Side-chain changes in a minibinder against an SseB N-terminal domain protein

The target is an SseB protein N-terminal domain-containing protein from Actinomycetes, and the sequence used may be a single domain of it.

Target sequence: METLVPPVIYVACEVADDQSFTPDLRRTTDGEVTLLAYTALDRLIACCGENQPWVVVATARLEDVQREVPFDAITFDVEIPEEHRRTAV

The site takes in two exposed strand segments and a neighbouring helix. The binder has 67 residues, with two strands and two helices at the interface.

Starting binder: PKFKGRRITMKKFKELLLELYIRLKREYGGLSPEETLELAYYYIWPAIEEYFEENGEQDIDLELKPN

Computed backbone of the complex, before any changes:
């Protein structure tokens, strides 16, 4: 069996007061809480801007992350309108 | 506001993972449960892509974050 590289996703985050990264959770209007995720870093930058904090999450760790972060769903490839994007400090 | 995106619930993700695990266990009957699960994680993305192809891009109505 060839060496398999586990897939990862790029999750949009916020920087907390203690400088830690926390997922940037969004709420759908029907009440669901979702992560915003991307399959490649260049896609995250194109959709969220270069100032968007992010972390790499292995697909195998998504259930572990869910234990610590209260999300119900993952939404891929959302483009954030420019007026709502993070700005440089 | 509505956005274009592809959404999967964690419930559905776990369902796809279980279905994939069962299929791999059947197809590769010599693997341990641990080995089968590792293989399932390597192949879960194609299963998720198949799910997305069936559902297409969706309008996702998200609340903008207040802070």
């Amino acid at each position: 069996m060839e060496t398999l590289v586990p897939p990862v996703i790029y999750v949009a985050c916020e920087v907390a007061d203690d400088q830690s990264f926390t997922p940037d959770l969004r709420r759908t209007t029907d009440g669901e809480v979702t992560l915003l995720a991307y399959t490649a870093l260049d896609r995250l930058i194109a959709c969220c801007g270069e100032n968007q904090p992010w972390v790499v999450v292995a697909t195998a760790r998504l259930e572990d992350v869910q234990r610590e972060v209260p999300f119900d769903a993952i939404t891929f490839d959302v483009e954030i309108p420019e007026e709502h994007r993070r700005t440089a400090v | 506001p509505k956005f274009k995106g592809r959404r999967i619930t964690m419930k559905k993700f776990k369902e796809l993972l279980l279905e994939l695990y069962i299929r791999l266990k059947r197809e590769y009957g010599g693997l341990s449960p641990e080995e089968t699960l590792e293989l399932a994680y390597y192949y879960i993305w194609p299963a998720i892509e198949e799910y997305f192809e069936e559902n297409g891009e969706q309008d996702i109505d998200l609340e903008l974050k207040p802070n």

The binder's first strand pairs with target Ile74 and Phe76, its second runs beside target Arg27 to Thr29, and its helices meet the target helix around Thr59 to Gln66. All structures and binding outcomes here are computed predictions, not measurements.

Putting F3A into the starting binder raises its predicted affinity. Binder Phe3, in the first strand, rests against target Val78 and Pro81, whereas alanine only grazes Val78 and Glu79. The binder's Pro1 and Lys2 gain contacts with target His84 and Thr29, so removing the ring may let the chain end settle. This becomes the working design.

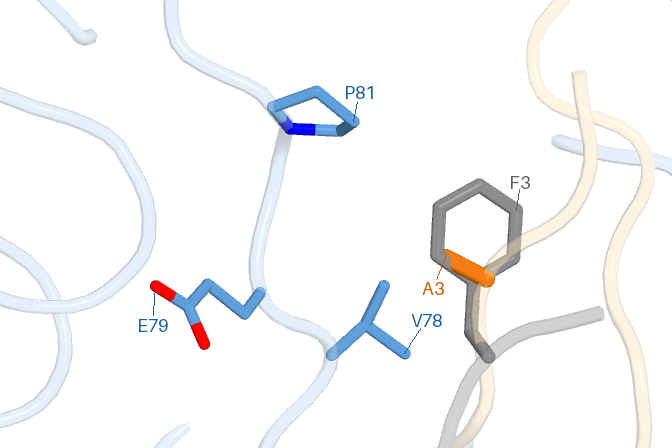
F3A near target Val78, Glu79 and Pro81, with the old side chain gray, the new one orange and target residues blue. Here and below, any dashes link polar atoms that lie close in one sampled model; some don't hold up in repeat predictions, and the text doesn't count them.

R7N, applied to the working design, yields a tighter predicted binder. In the first strand, binder Arg7 forms salt bridges with target Asp30 and Glu32. Asparagine gives these up and hydrogen bonds to target Glu32, Thr34 and Thr75, suggesting that a short amide suits this polar patch. The change is kept.

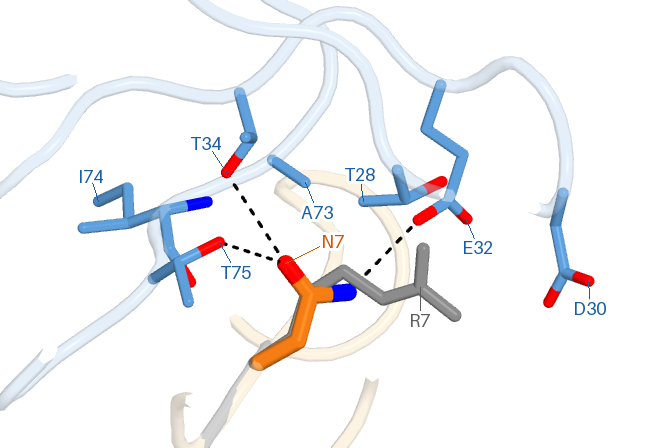
R7N among target Thr28, Asp30, Glu32, Thr34 and Thr75.

According to the model, R6Y likely diminishes binding. Tyrosine keeps the binder's backbone hydrogen bond to target Phe76 but loses the salt bridge to Asp77. In this setting, that may outweigh relief from the like charge of target Arg43.

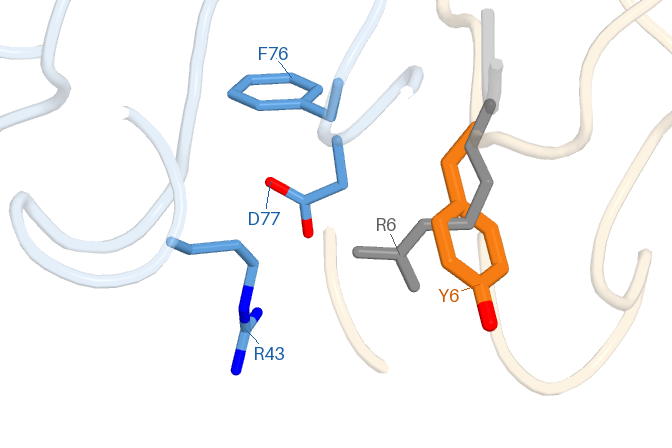
R6Y beside target Arg43, Phe76 and Asp77.

In the Y41K variant, predicted binding is weaker than in the working design. Binder Tyr41, in the second helix, covers target Thr59 and Ala60, while lysine touches only Ala60. Contacts also shift along both binder strands, so the cause may not be local.

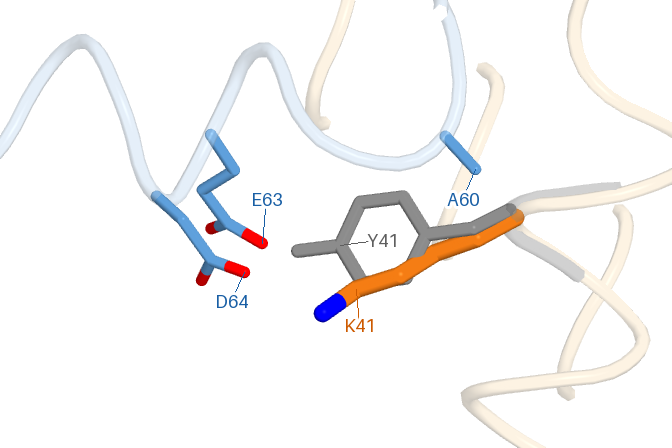
Y41K near target Ala60, Glu63 and Asp64, with the old binder laid onto the new pose.

Between I8F and the working design, the predicted advantage goes to the working design. Phenylalanine retains the first strand's backbone bond to target Ile74 and adds packing against Ile74 and Phe76. The added contact does not explain the decline, though the ring may be too bulky here.

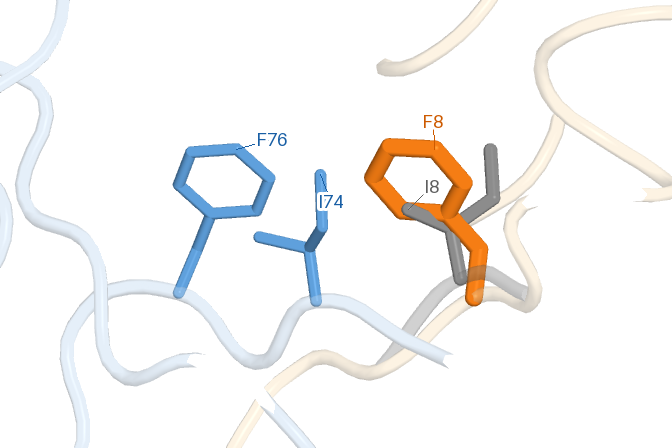
I8F beside target Ile74 and Phe76.

Under W45I, predicted affinity stays about level. Binder Trp45, in the second helix, lies against target Pro7, Ile9 and Phe76 and hydrogen bonds to Thr59. Isoleucine reaches only Thr59, but binder residues 41 and 44 make new contacts with that threonine, perhaps compensating. Tryptophan stays.

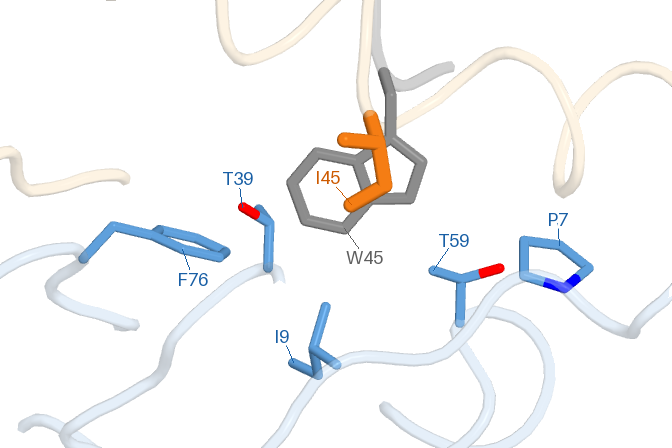
W45I among target Pro7, Ile9, Thr39, Thr59 and Phe76.

With F13L in the binder, predicted affinity falls. Binder Phe13 extends from the first helix to target Thr59 and Leu62, whereas leucine just brushes Leu62. The smaller side chain probably leaves this surface underfilled.

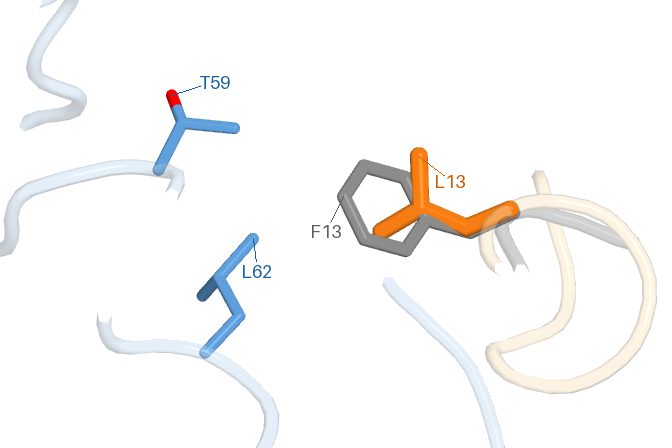
F13L facing target Thr59 and Leu62.

Applying R6V/L31K/D61E yields a looser predicted binder. Binder Val6 trades the salt bridge with target Asp77 for packing against Phe76. Binder position 31 stays off the target, and position 61 keeps its backbone bond to target Arg27. Binder Lys65 also loses its salt bridges, and no single change can be blamed.

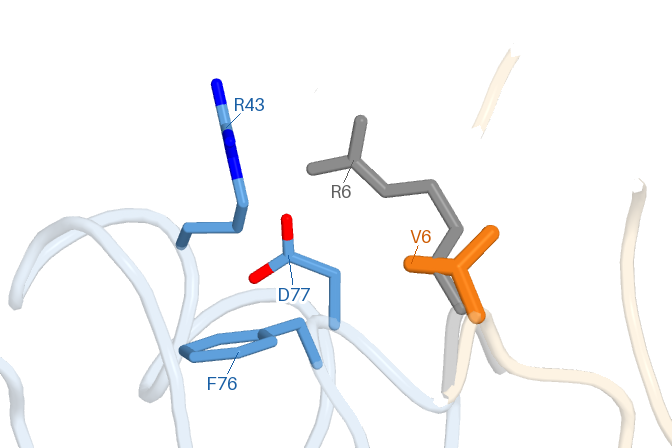
R6V near target Arg43, Phe76 and Asp77.

The model indicates that L64W likely weakens binding. Binder Leu64, in the loop after the second strand, contacts target Arg27; tryptophan instead reaches Arg26, Ile80, Pro81 and His84. The binder's Pro1, Lys2 and Asp59 lose contacts, so accommodating the large ring may cost more than it returns.

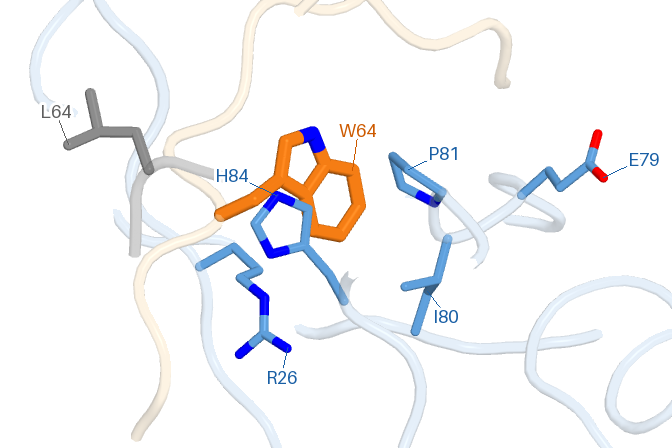
L64W among target Arg26, Ile80, Pro81 and His84, with the old binder laid onto the new pose.

The M10R/E38T/K65Y variant is predicted to bind more weakly than the working design. Arginine at binder position 10, in the first helix, hydrogen bonds to target Gln66 but loses methionine's contacts with Leu62, Glu63 and Ile74. Binder Tyr65 forfeits salt bridges to target Glu14 and Asp24, and position 38 loses a faint contact with target Leu4. Lost nonpolar packing and lost charge pairing could both contribute.

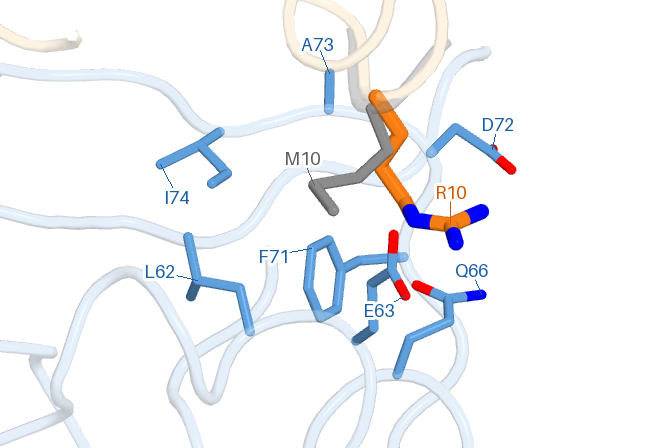
M10R among target Leu62, Glu63, Gln66, Phe71, Asp72 and Ile74.

Set against R6Q/F13Y/L64F, the working design holds a large predicted advantage. Binder Gln6 lacks the salt bridge to target Asp77, Tyr13 replaces packing against target Thr59 with a hydrogen bond to its backbone, and Phe64 moves from target Arg27 to His84. Their individual effects cannot be separated.

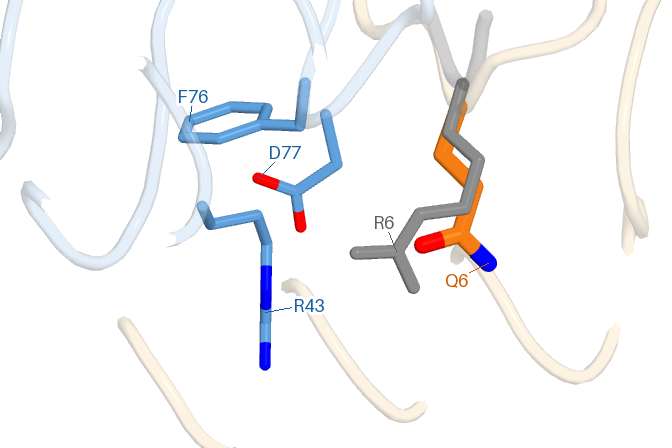
R6Q next to target Arg43, Phe76 and Asp77.

Under I44N, predicted affinity moves downward. Binder Ile44, in the second helix, lightly touches target Thr59, and asparagine hydrogen bonds to it. Binder Phe13 loses its contact with the same threonine, suggesting that the polar group disturbs nearby packing.

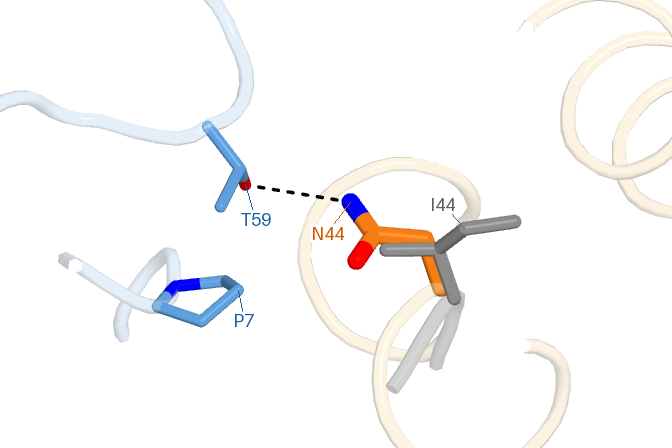
I44N near target Pro7 and Thr59.

When N7Q goes into the binder, predicted affinity roughly holds. The longer amide keeps the hydrogen bond to target Thr75 and exchanges those to Glu32 and Thr34 for contact with Ala73. Either amide appears acceptable, and asparagine remains.

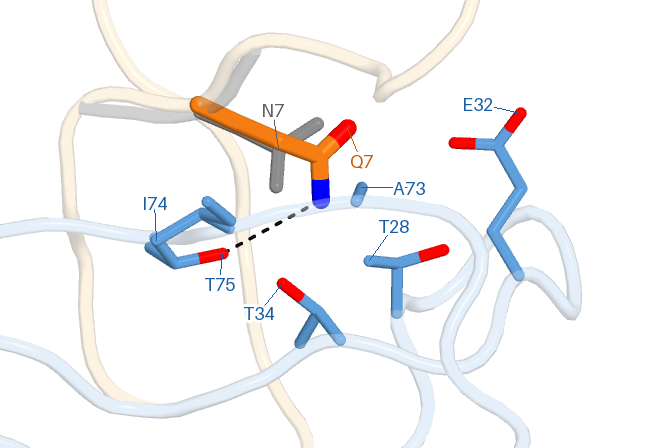
N7Q among target Glu32, Thr34, Ala73 and Thr75.

K4E/K65H/P66D produces a much looser predicted binder. Binder position 4 remains marginal, but His65 loses lysine's salt bridges to target Glu14 and Asp24. Binder Asp66 gives up proline's packing against target Leu25, Arg26 and Val33, pairing with Arg86 while approaching the like charge of Asp24. The tail changes are plausible causes, though neither is isolated.

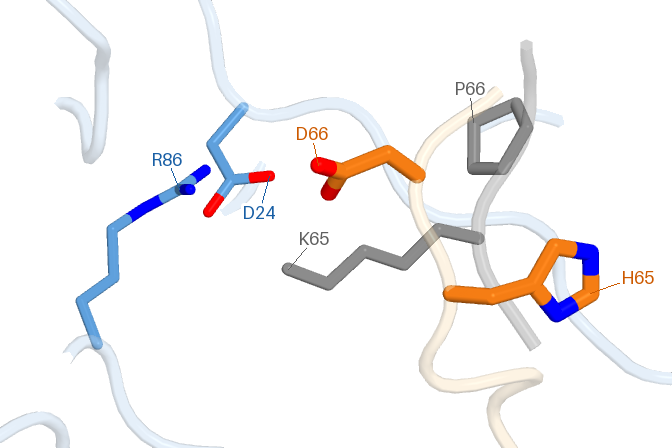
K65H and P66D near target Asp24 and Arg86, with the old binder laid onto the new pose.

From the model, K4R/R6Y/Y41K likely enhances binding. Binder Arg4 only skims target Asp77 and Val78, while Tyr6 and Lys41 lose the same contacts as when introduced singly. The pose shifts, however, and binder Ala3 settles against target Val78. Since R6Y and Y41K each lower predicted affinity alone and K4R is untested alone, the gain belongs to the combination. All three changes enter the working design.

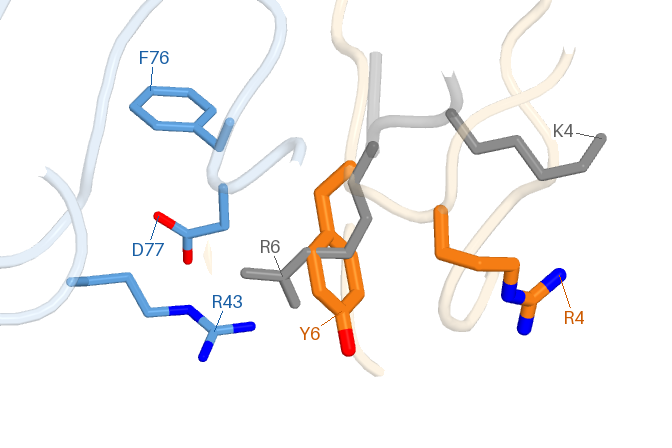
R6Y and K4R near target Arg43, Phe76 and Asp77.

In the I60V variant, predicted binding is far weaker than in the updated working design. Both side chains reach from the binder's second strand to target Thr75, and binder Ala3 loses its contact with target Val78. These small differences do not account for so large a fall.

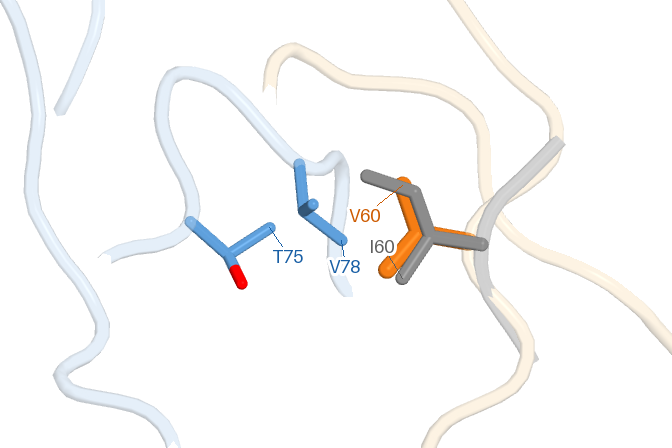
I60V beside target Thr75 and Val78.

Comparing P46K with the working design, the prediction strongly favors the working design. Neither residue at this second-helix position makes steady contact with the target, yet binder Glu63 and Leu64 lose their hydrogen bonds with target Arg26. Proline may shape the helix in a way that positions the rest of the binder.

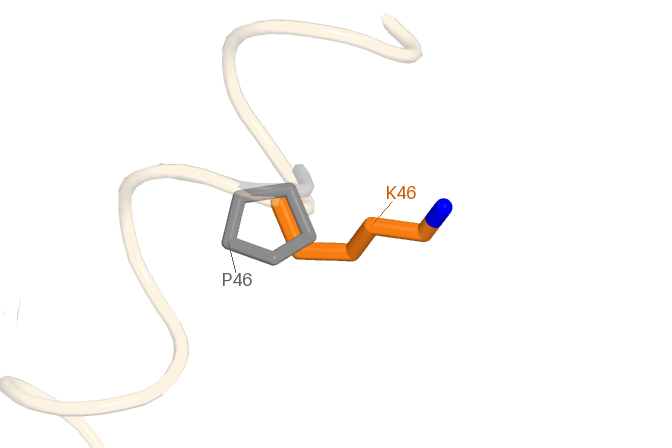
P46K, with no target residue close enough to be drawn.

The best candidate overall carries F3A/K4R/R6Y/R7N/Y41K. It is predicted to bind far better than the starting design, and its interface is modelled with confidence.

Final binder: PKARGYNITMKKFKELLLELYIRLKREYGGLSPEETLELAKYYIWPAIEEYFEENGEQDIDLELKPN

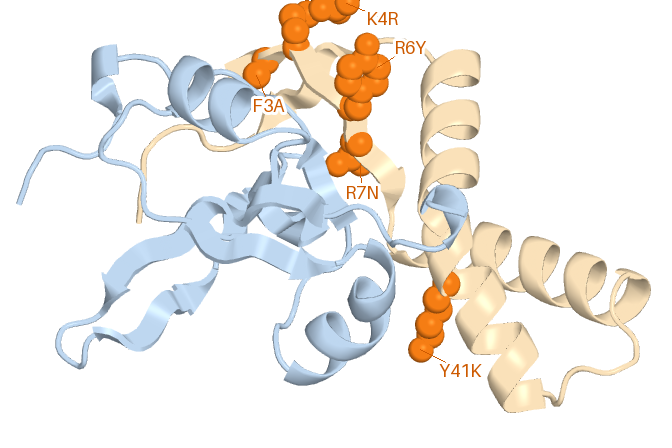
The final complex, with the target pale blue, the binder pale orange and side chains that differ from the start as orange spheres.

The predictions favor a binder that pairs its backbone with both target strand segments: binder positions 6, 8 and 10 with target Phe76, Ile74 and Asp72, and positions 61, 63 and 64 with target Arg26 to Thr29. They favor a small side chain at binder position 3, an amide at 7 facing target Thr75, and nonpolar Met10, Phe13 and Ile44 against the target helix, although support for Met10 comes only from a combined change. Position 45 accepts tryptophan or isoleucine. Tyr6 and Lys41 are favored only together with Arg4.

The predictions also favor retaining binder Pro46 and Ile60 and, less directly, Lys65 and Pro66. They argue against large rings at binder positions 8 and 64, leucine at 13 and asparagine at 44. On this target, an added local contact is not by itself a sign of better predicted binding.